Mutations in a minibinder against the sigma factor RpoE

The target is the RNA polymerase sigma factor RpoE from Myxococcota.

Target sequence: MGNASALVCNLHSSPMTDARLEHHYRQHFAYVWKSARRLGVSEVDADDVVQEAFLVARDLLDAKSPADVRSFLFGVLYNVVRRHRRRLKSSRENTNAVDDLPDASAPGPTSSTDRREAVRLLERLLALLNDEQRAVFVLAEIEQKKLREIGQILGIPPNTAASRLRLARTKLAEAAHRIQAQEGWRSR

Starting binder sequence: MILEKFLKNAKDLSKDQMVLFKLYMEDLAKIDPKKYEKYKKKFLKKFKEFPDSHKKFFKKFFKK

The two are predicted to dock like this:
């Protein structure tokens, strides 16, 4: 799932710092990896982006000892993702944003198939948001953080988080409308 | 319909499914308020059967 062993190999410079980072990595890798995917990082790039996030967080985790390590890691990850996306834009001129909405075909009767389809659909919907709206939406809707917490995590005023969340919800509701209209059109 | 599937399996929705359900309900409230109220009533009848995590997730959304 992730490249945990490679990170440990890269951290031999300080045994005590390395042990604490290894603990946080093992405890939170899956969370940070899934968060990277929700923030729009491709499956191919996710391991490298997550590794970078833990390296950036290394000294700050020791110095700050945050009460909510996952929220702290999300904030670091968000900045790493934005930097990663800027690098992709610089090296990739021909980026075609996929504007195609997911196929509205009904999932099968099994609940595991329905759950995988929901993950794919939500990822595609989140891809319609800009980085700022996406981060606020993930923290508010998926992680159920309050606006003040979101502001602390992302370094923005709570009113800014509220405004971005409202715009994200509107955009995704419009996308959901298009999916529903597409489904009705295909049924004709 | 996606909303009907969510209502049928309301006790067993994943986090992603609950987020999608909220998005579809928000859209429905704008385009067909009568149908929105119909689905809202169906949802609230089942609300007592939901796990506590689901109840917390939806409590702010409907407020009533």
């Amino acid at each position: 799932m992730g490249n945990a062993s490679a990170l440990v190999c890269n951290l031999h410079s300080s045994p005590m710092t390395d042990a604490r980072l290894e603990h946080h990595y093992r405890q939170h890798f899956a969370y940070v990896w899934k968060s990277a995917r929700r923030l729009g990082v491709s499956e191919v790039d996710a391991d490298d982006v997550v590794q970078e996030a833990f390296l950036v967080a290394r000294d700050l985790l020791d110095a700050k000892s945050p009460a909510d390590v996952r929220s702290f890691l999300f904030g670091v990850l968000y900045n790493v993702v934005r930097r990663h996306r800027r690098r992709l834009k610089s090296s990739r001129e021909n980026t075609n944003a996929v504007d195609d909405l997911p196929d509205a075909s009904a999932p099968g009767p099994t609940s595991s198939t329905d759950r995988r389809e929901a993950v794919r659909l939500l990822e595609r919907l989140l891809a319609l948001l800009n980085d700022e709206q996406r981060a606020v939406f993930v923290l508010a809707e998926i992680e159920q953080k309050k606006l003040r917490e979101i502001g602390q995590i992302l370094g923005i005023p709570p009113n800014t988080a509220a405004s971005r969340l409202r715009l994200a919800r509107t955009k995704l509701a419009e996308a959901a409308h298009r999916i529903q209209a597409q489904e009705g059109w295909r049924s004709r | 319909m996606i909303l009907e599937k969510f209502l049928k399996n309301a006790k067993d929705l994943s986090k992603d499914q609950m987020v999608l359900f909220k998005l579809y309900m928000e859209d429905l409230a704008k385009i067909d308020p009568k149908k929105y109220e119909k689905y809202k009533k169906k949802f609230l009848k089942k609300f007592k059967e939901f796990p506590d995590s689901h109840k917390k997730f939806f409590k702010k959304f409907f407020k009533k």

Every structure and binding effect described here is a computed prediction, and none is an experimental measurement.

Variant 1. Leu13→Asp/Ser14→Trp/Asp16→Gly is predicted to impair binding severely. In the starting binder, loop residues Leu13 and Ser14 lie by the target's Arg115, while Asp16, in helix 2, forms a salt bridge with the target's Arg38. Glycine gives up that charge and may loosen the helix, but the variant cannot be placed reliably, so the cause stays open.

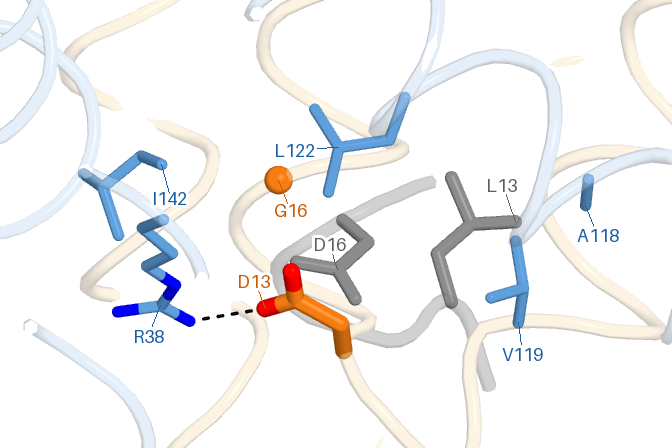
Asp16→Gly and Leu13→Asp with target Arg38, Ala118, Val119, Leu122 and Ile142; in the close-ups, old side chains are gray, new ones orange and target residues blue. The close-ups each come from a single predicted structure, whose polar contacts are dashed; a bond that most other predictions lack is treated as absent in the text.

Variant 2. With Gln17→Arg/Tyr24→His/Ile31→Leu, predicted affinity falls steeply. These helix 2 positions originally meet the target at Arg115 and Ala118, at Ala176 and Gln180, and at His177, respectively. No trustworthy pose emerges, so repulsion between the new arginine and the target's Arg115 is only a possibility.

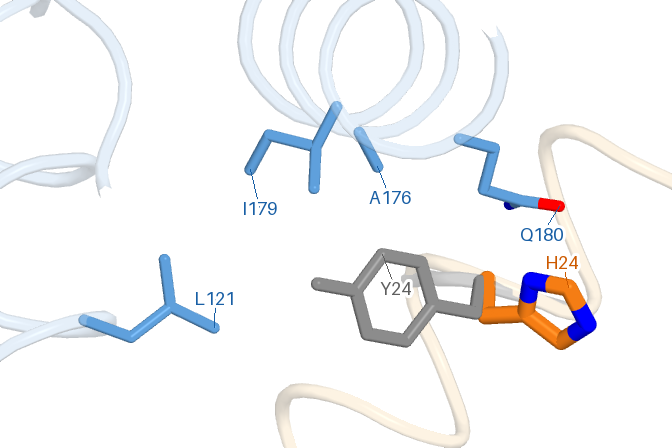
Tyr24→His, laid onto the baseline pose, with target Leu121, Ala176, Ile179 and Gln180.

Variant 3. Lys5→Arg/Asp16→Glu/Tyr24→Phe is predicted to be beneficial and becomes the baseline. Arg5, in binder helix 1, gains a salt bridge to the target's Glu117, and Glu16 keeps the one to Arg38. Phe24 extends the tyrosine's contacts to target Leu121 and Ile179, a greasy patch that plausibly suits a ring without a hydroxyl. The mutations arrive together, so none can take sole credit.

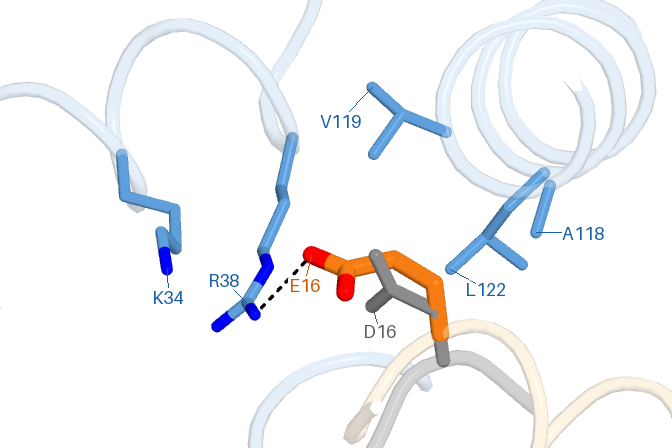
Asp16→Glu with target Lys34, Arg38, Ala118, Val119 and Leu122.

Variant 4. Ala29→Lys is predicted to be neutral, and the baseline stands. Although this position belongs to the binder's helix 2, neither side chain makes lasting contact with the target.

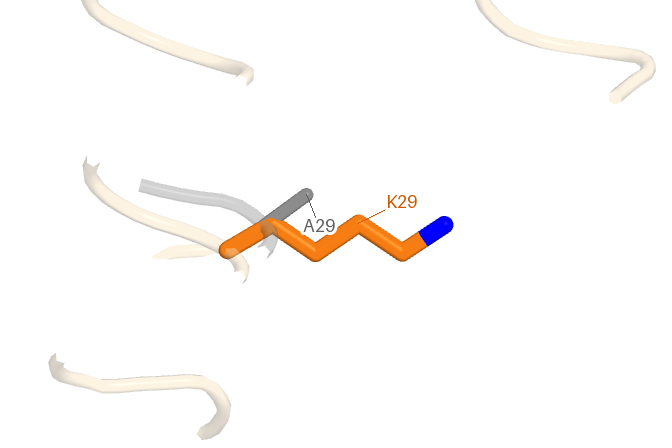
Ala29→Lys, with no target residue near enough to draw.

Variant 5. Asn9→His leaves predicted affinity essentially unchanged and is not kept. The asparagine, in binder helix 1, only grazes the target's Asp114, and histidine finds no stable partner, so little seems to be at stake.

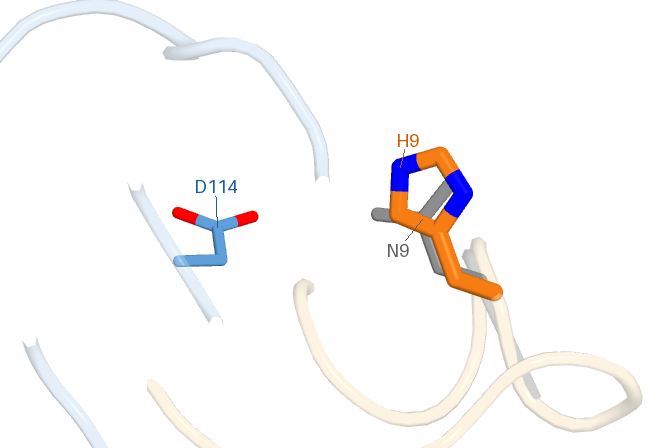
Asn9→His with target Asp114.

Variant 6. Asp27→Glu is also predicted to be neutral, so aspartate stays. In the baseline, this helix 2 residue hydrogen-bonds to the target's His177 and Gln180. The longer glutamate loses those bonds but rests against Ala173, Ala176 and His177, apparently an even trade.

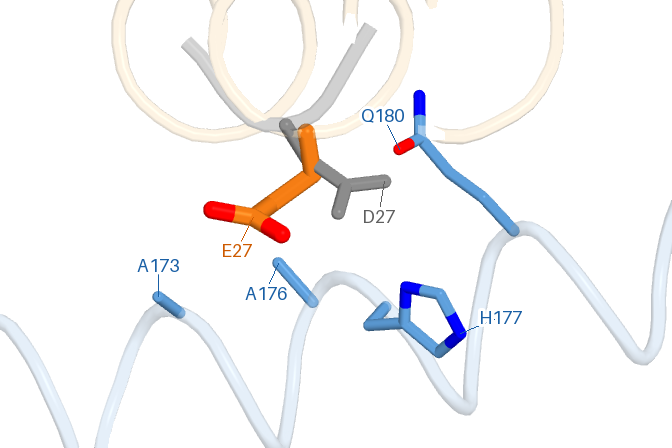
Asp27→Glu with target Ala173, Ala176, His177 and Gln180.

Variant 7. The modelled interface deteriorates sharply with Glu16→Val/Asp27→Phe/Phe57→Asn. Val16 keeps the nonpolar contacts but cannot pair with the target's Arg38. Phe27 lies against target Ala173, Glu174 and His177 without the aspartate's hydrogen bonds, and Asn57, in binder helix 4, mostly lets go of target Gln144. Any of these losses could contribute.

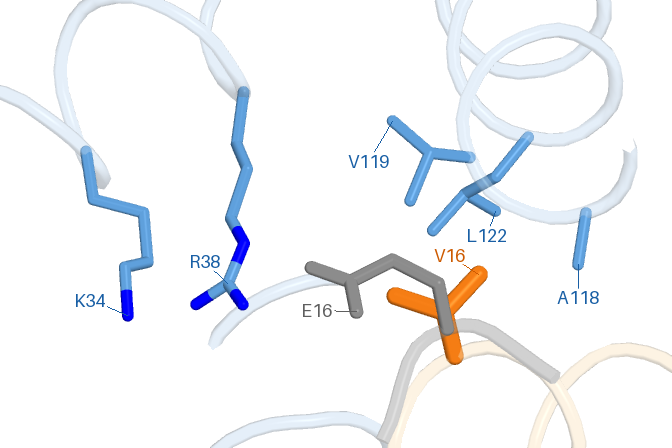
Glu16→Val with target Lys34, Arg38, Ala118, Val119 and Leu122.

Variant 8. Phe24→Val is predicted to be deleterious. The binder's ring spans the target's Leu121, Ala176, Ile179 and Gln180, whereas valine only brushes Ala176 and Gln180. Binder Asp27 also loses its hydrogen bond to Gln180. This single mutation suggests that position 24 needs reach as well as hydrophobicity, and phenylalanine stays.

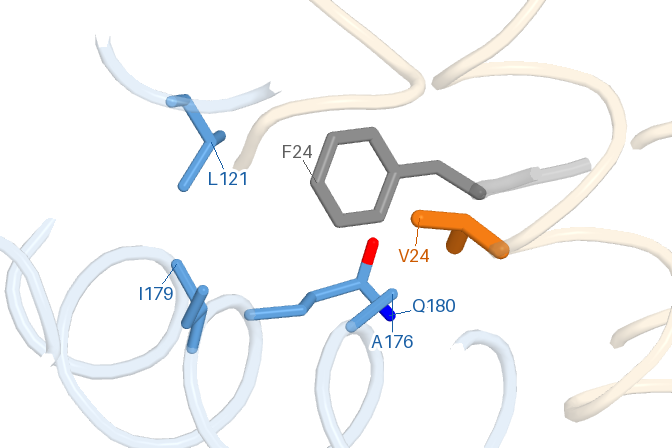
Phe24→Val with target Leu121, Ala176, Ile179 and Gln180.

Variant 9. With Lys64→Leu, predicted affinity rises, and the variant becomes the baseline. Neither residue at the binder's C-terminus engages the target steadily. Nearby, binder Lys60 gains a hydrogen bond to the target's Gln144, so the effect may be indirect, perhaps through how helix 4 settles.

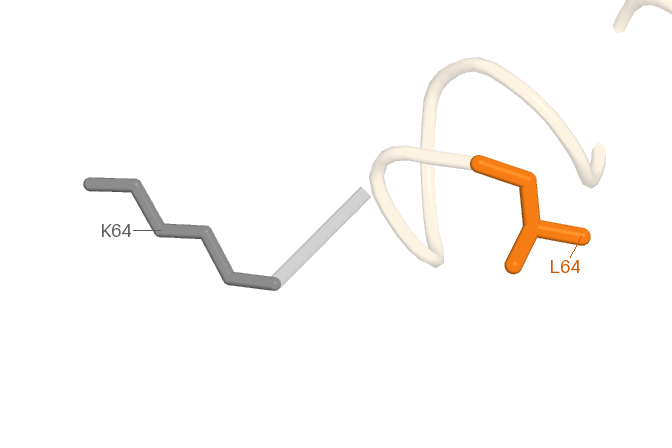
Lys64→Leu, with the old binder laid onto the new pose and no target residue near enough to draw.

Variant 10. Leu3→Phe/Ser14→Ala/Leu20→Met is predicted to be strongly deleterious. Position 3, in binder helix 1, loses the target's Trp185, while Ala14 still lies against Arg115. In helix 2, Met20 retains target Leu121 and Leu122 but exchanges Ala118 for Leu125. New helix 1 contacts with target Asp114 evidently do not compensate.

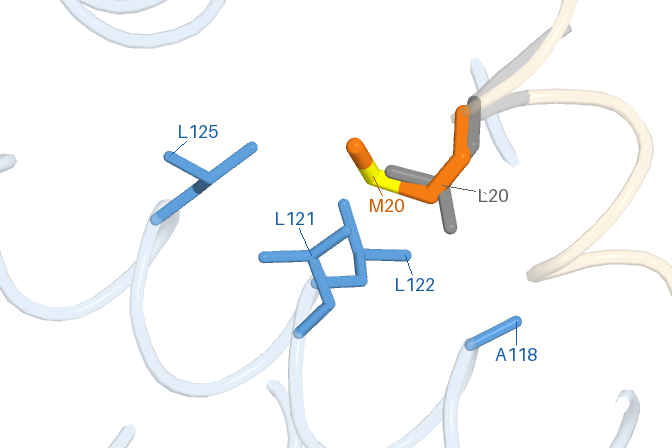
Leu20→Met with target Ala118, Leu121, Leu122 and Leu125.

Variant 11. Ala29→Glu makes no appreciable difference to predicted binding, and alanine remains. Like lysine before it, glutamate stays clear of the target, so this binder position appears to tolerate either charge.

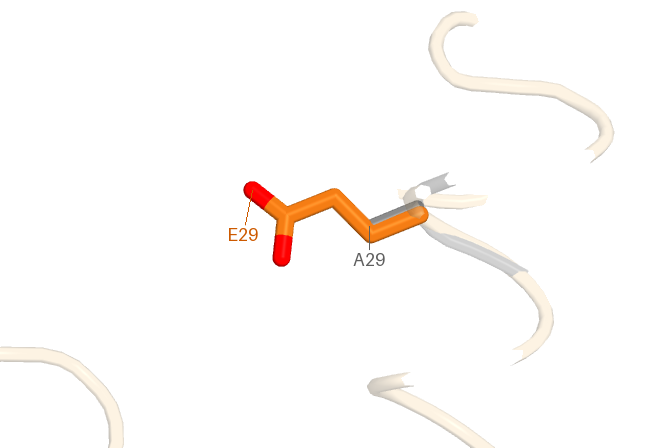
Ala29→Glu, with no target residue near enough to draw.

Variant 12. Predicted affinity falls a long way with Arg5→Ala/Leu23→Pro/Lys60→Arg. The salt bridge to the target's Glu117 and the hydrogen bond to its Gln144 both disappear. Pro23 only skims target Leu172, where leucine sat firmly, and proline probably also distorts the binder's helix 2. These effects cannot be separated here.

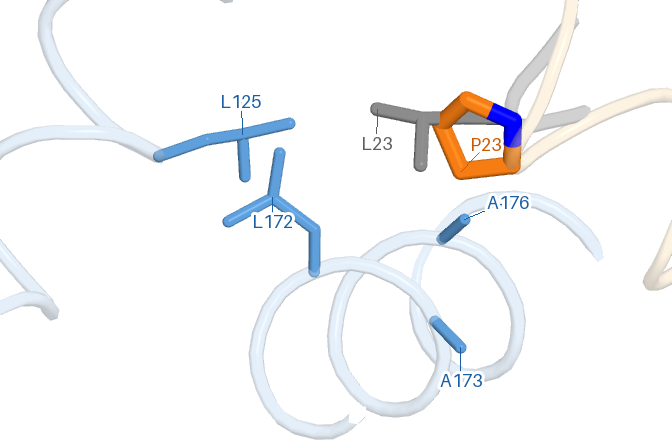
Leu23→Pro with target Leu125, Leu172, Ala173 and Ala176.

Variant 13. Met1→Tyr/Lys15→Met/Gln17→Tyr is predicted to impair binding greatly. Yet Tyr1, at the binder's N-terminus, reaches the target's Ser187 and Arg188, and Met15 preserves the contact with Ile142. Tyr17 adds target Asp114 and a hydrogen bond to the backbone of Arg115. The contacts do not explain this outcome.

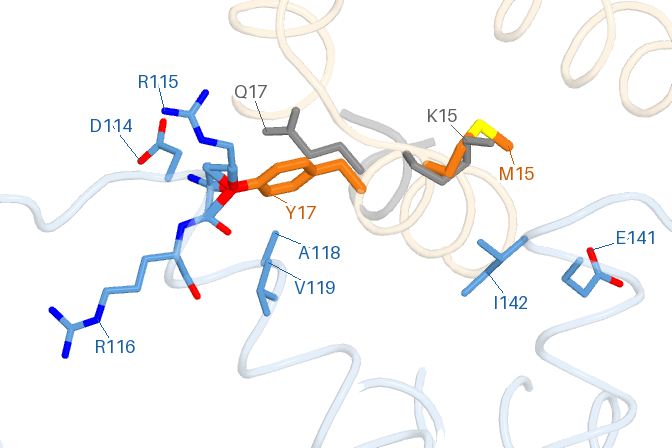
Gln17→Tyr and Lys15→Met with target Asp114, Arg115, Arg116, Ala118, Val119, Glu141 and Ile142.

Variant 14. Ile2→Gln/Glu16→Met/Leu23→Met makes the modelled interface deteriorate badly. Gln2, in binder helix 1, meets the target's Ala104 in place of faint contacts around Gln180, and Met23 moves from target Leu172 to Phe137. Met16 still touches target Arg38 but has no charge to offer it. As with glycine and valine, removing this acid accompanies a large predicted loss, though never in isolation.

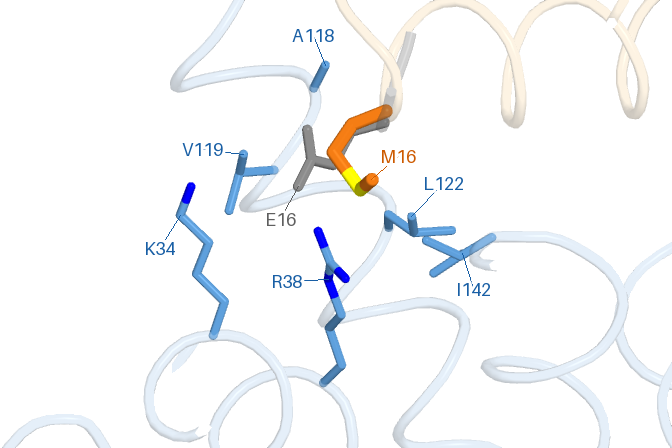
Glu16→Met with target Lys34, Arg38, Ala118, Val119, Leu122 and Ile142.

Variant 15. Leu13→Phe/Leu20→Phe/Leu23→Phe is predicted to be highly deleterious. Phe13 has no steady partner. Phe20 leaves the target's Ala118 and Leu121 for Leu125, Leu126 and Leu172, while Phe23 spreads onto Phe137, Arg169 and Ala173. Meanwhile, the binder's Asp12 backbone and Ser14 lose their hold on target Arg115, suggesting that the added bulk displaces the loop.

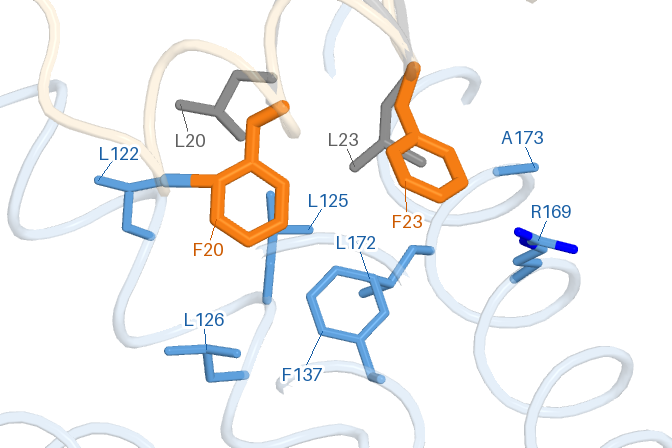
Leu20→Phe and Leu23→Phe with target Leu122, Leu125, Leu126, Phe137, Arg169, Leu172 and Ala173.

Variant 16. Val19→Leu is predicted to impair binding. The valine, in binder helix 2, sits against the target's Phe137 and Ile142, and leucine adds Leu122 and Glu141. However, binder Lys15 comes away from Ile142, and binder Phe57 from target Gln144. The larger side chain seems to gain its contacts at the expense of others.

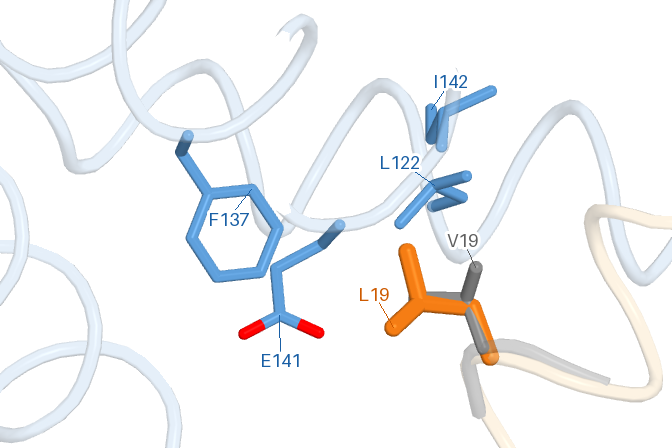
Val19→Leu with target Leu122, Phe137, Glu141 and Ile142.

Variant 17. With Leu23→Ile/Asp27→Glu/Phe58→Tyr, predicted affinity falls heavily. Ile23 keeps the target's Leu172 and adds Phe137, Glu27 bonds to His177 but no longer to Gln180, and binder position 58 remains off the interface. Glu27 alone was predicted to be neutral on an earlier baseline, so suspicion falls on the other mutations or the combination. Isoleucine's branching may suit the helix less well, but the contacts offer no clear answer.

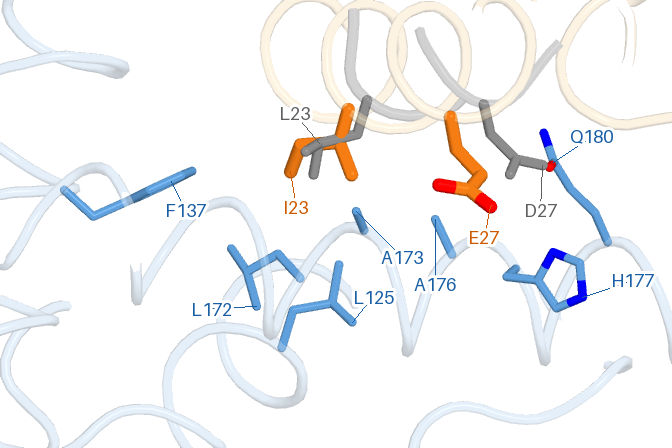
Asp27→Glu and Leu23→Ile with target Leu125, Phe137, Leu172, Ala173, Ala176, His177 and Gln180.

The best design overall is variant 9, which carries Lys5→Arg/Asp16→Glu/Tyr24→Phe/Lys64→Leu. It is predicted to bind far better than the starting design, and its interface is modelled with confidence.

Final binder sequence: MILERFLKNAKDLSKEQMVLFKLFMEDLAKIDPKKYEKYKKKFLKKFKEFPDSHKKFFKKFFKL

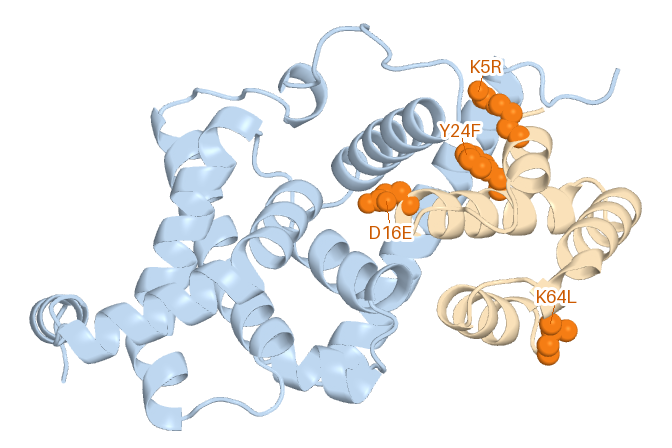
The whole final complex, with the target pale blue, the binder pale orange and side chains that differ from the start as orange spheres.

For this target, the predictions favor a binder whose helix 2 presents a closely fitted hydrophobic face. Position 24 wants a large nonpolar ring over the target's Leu121, Ala176 and Ile179, and position 19 a compact valine against Phe137 and Ile142. Single mutations support both preferences. Leucines at 20 and 23, facing target Leu121, Leu122 and Leu172, also look worth keeping, although they were only changed alongside other residues.

Around that face, the favored design pairs charges: an acid at binder position 16 for target Arg38, Arg5 for target Glu117, and the unvaried Asp12 and Lys22 for target Arg115 and Glu141. Either acid serves at binder position 27, beside the target's His177. At the edge, binder Phe57 and Lys60 meet target Gln144, and leucine is preferred to lysine at 64, while position 29 is permissive.

The predictions argue against shrinking position 24 or enlarging 19 and, less directly, against neutralizing 16, putting proline in helix 2 or crowding 20 and 23 with rings. Extra contacts alone are a poor guide, especially when they displace those already in place.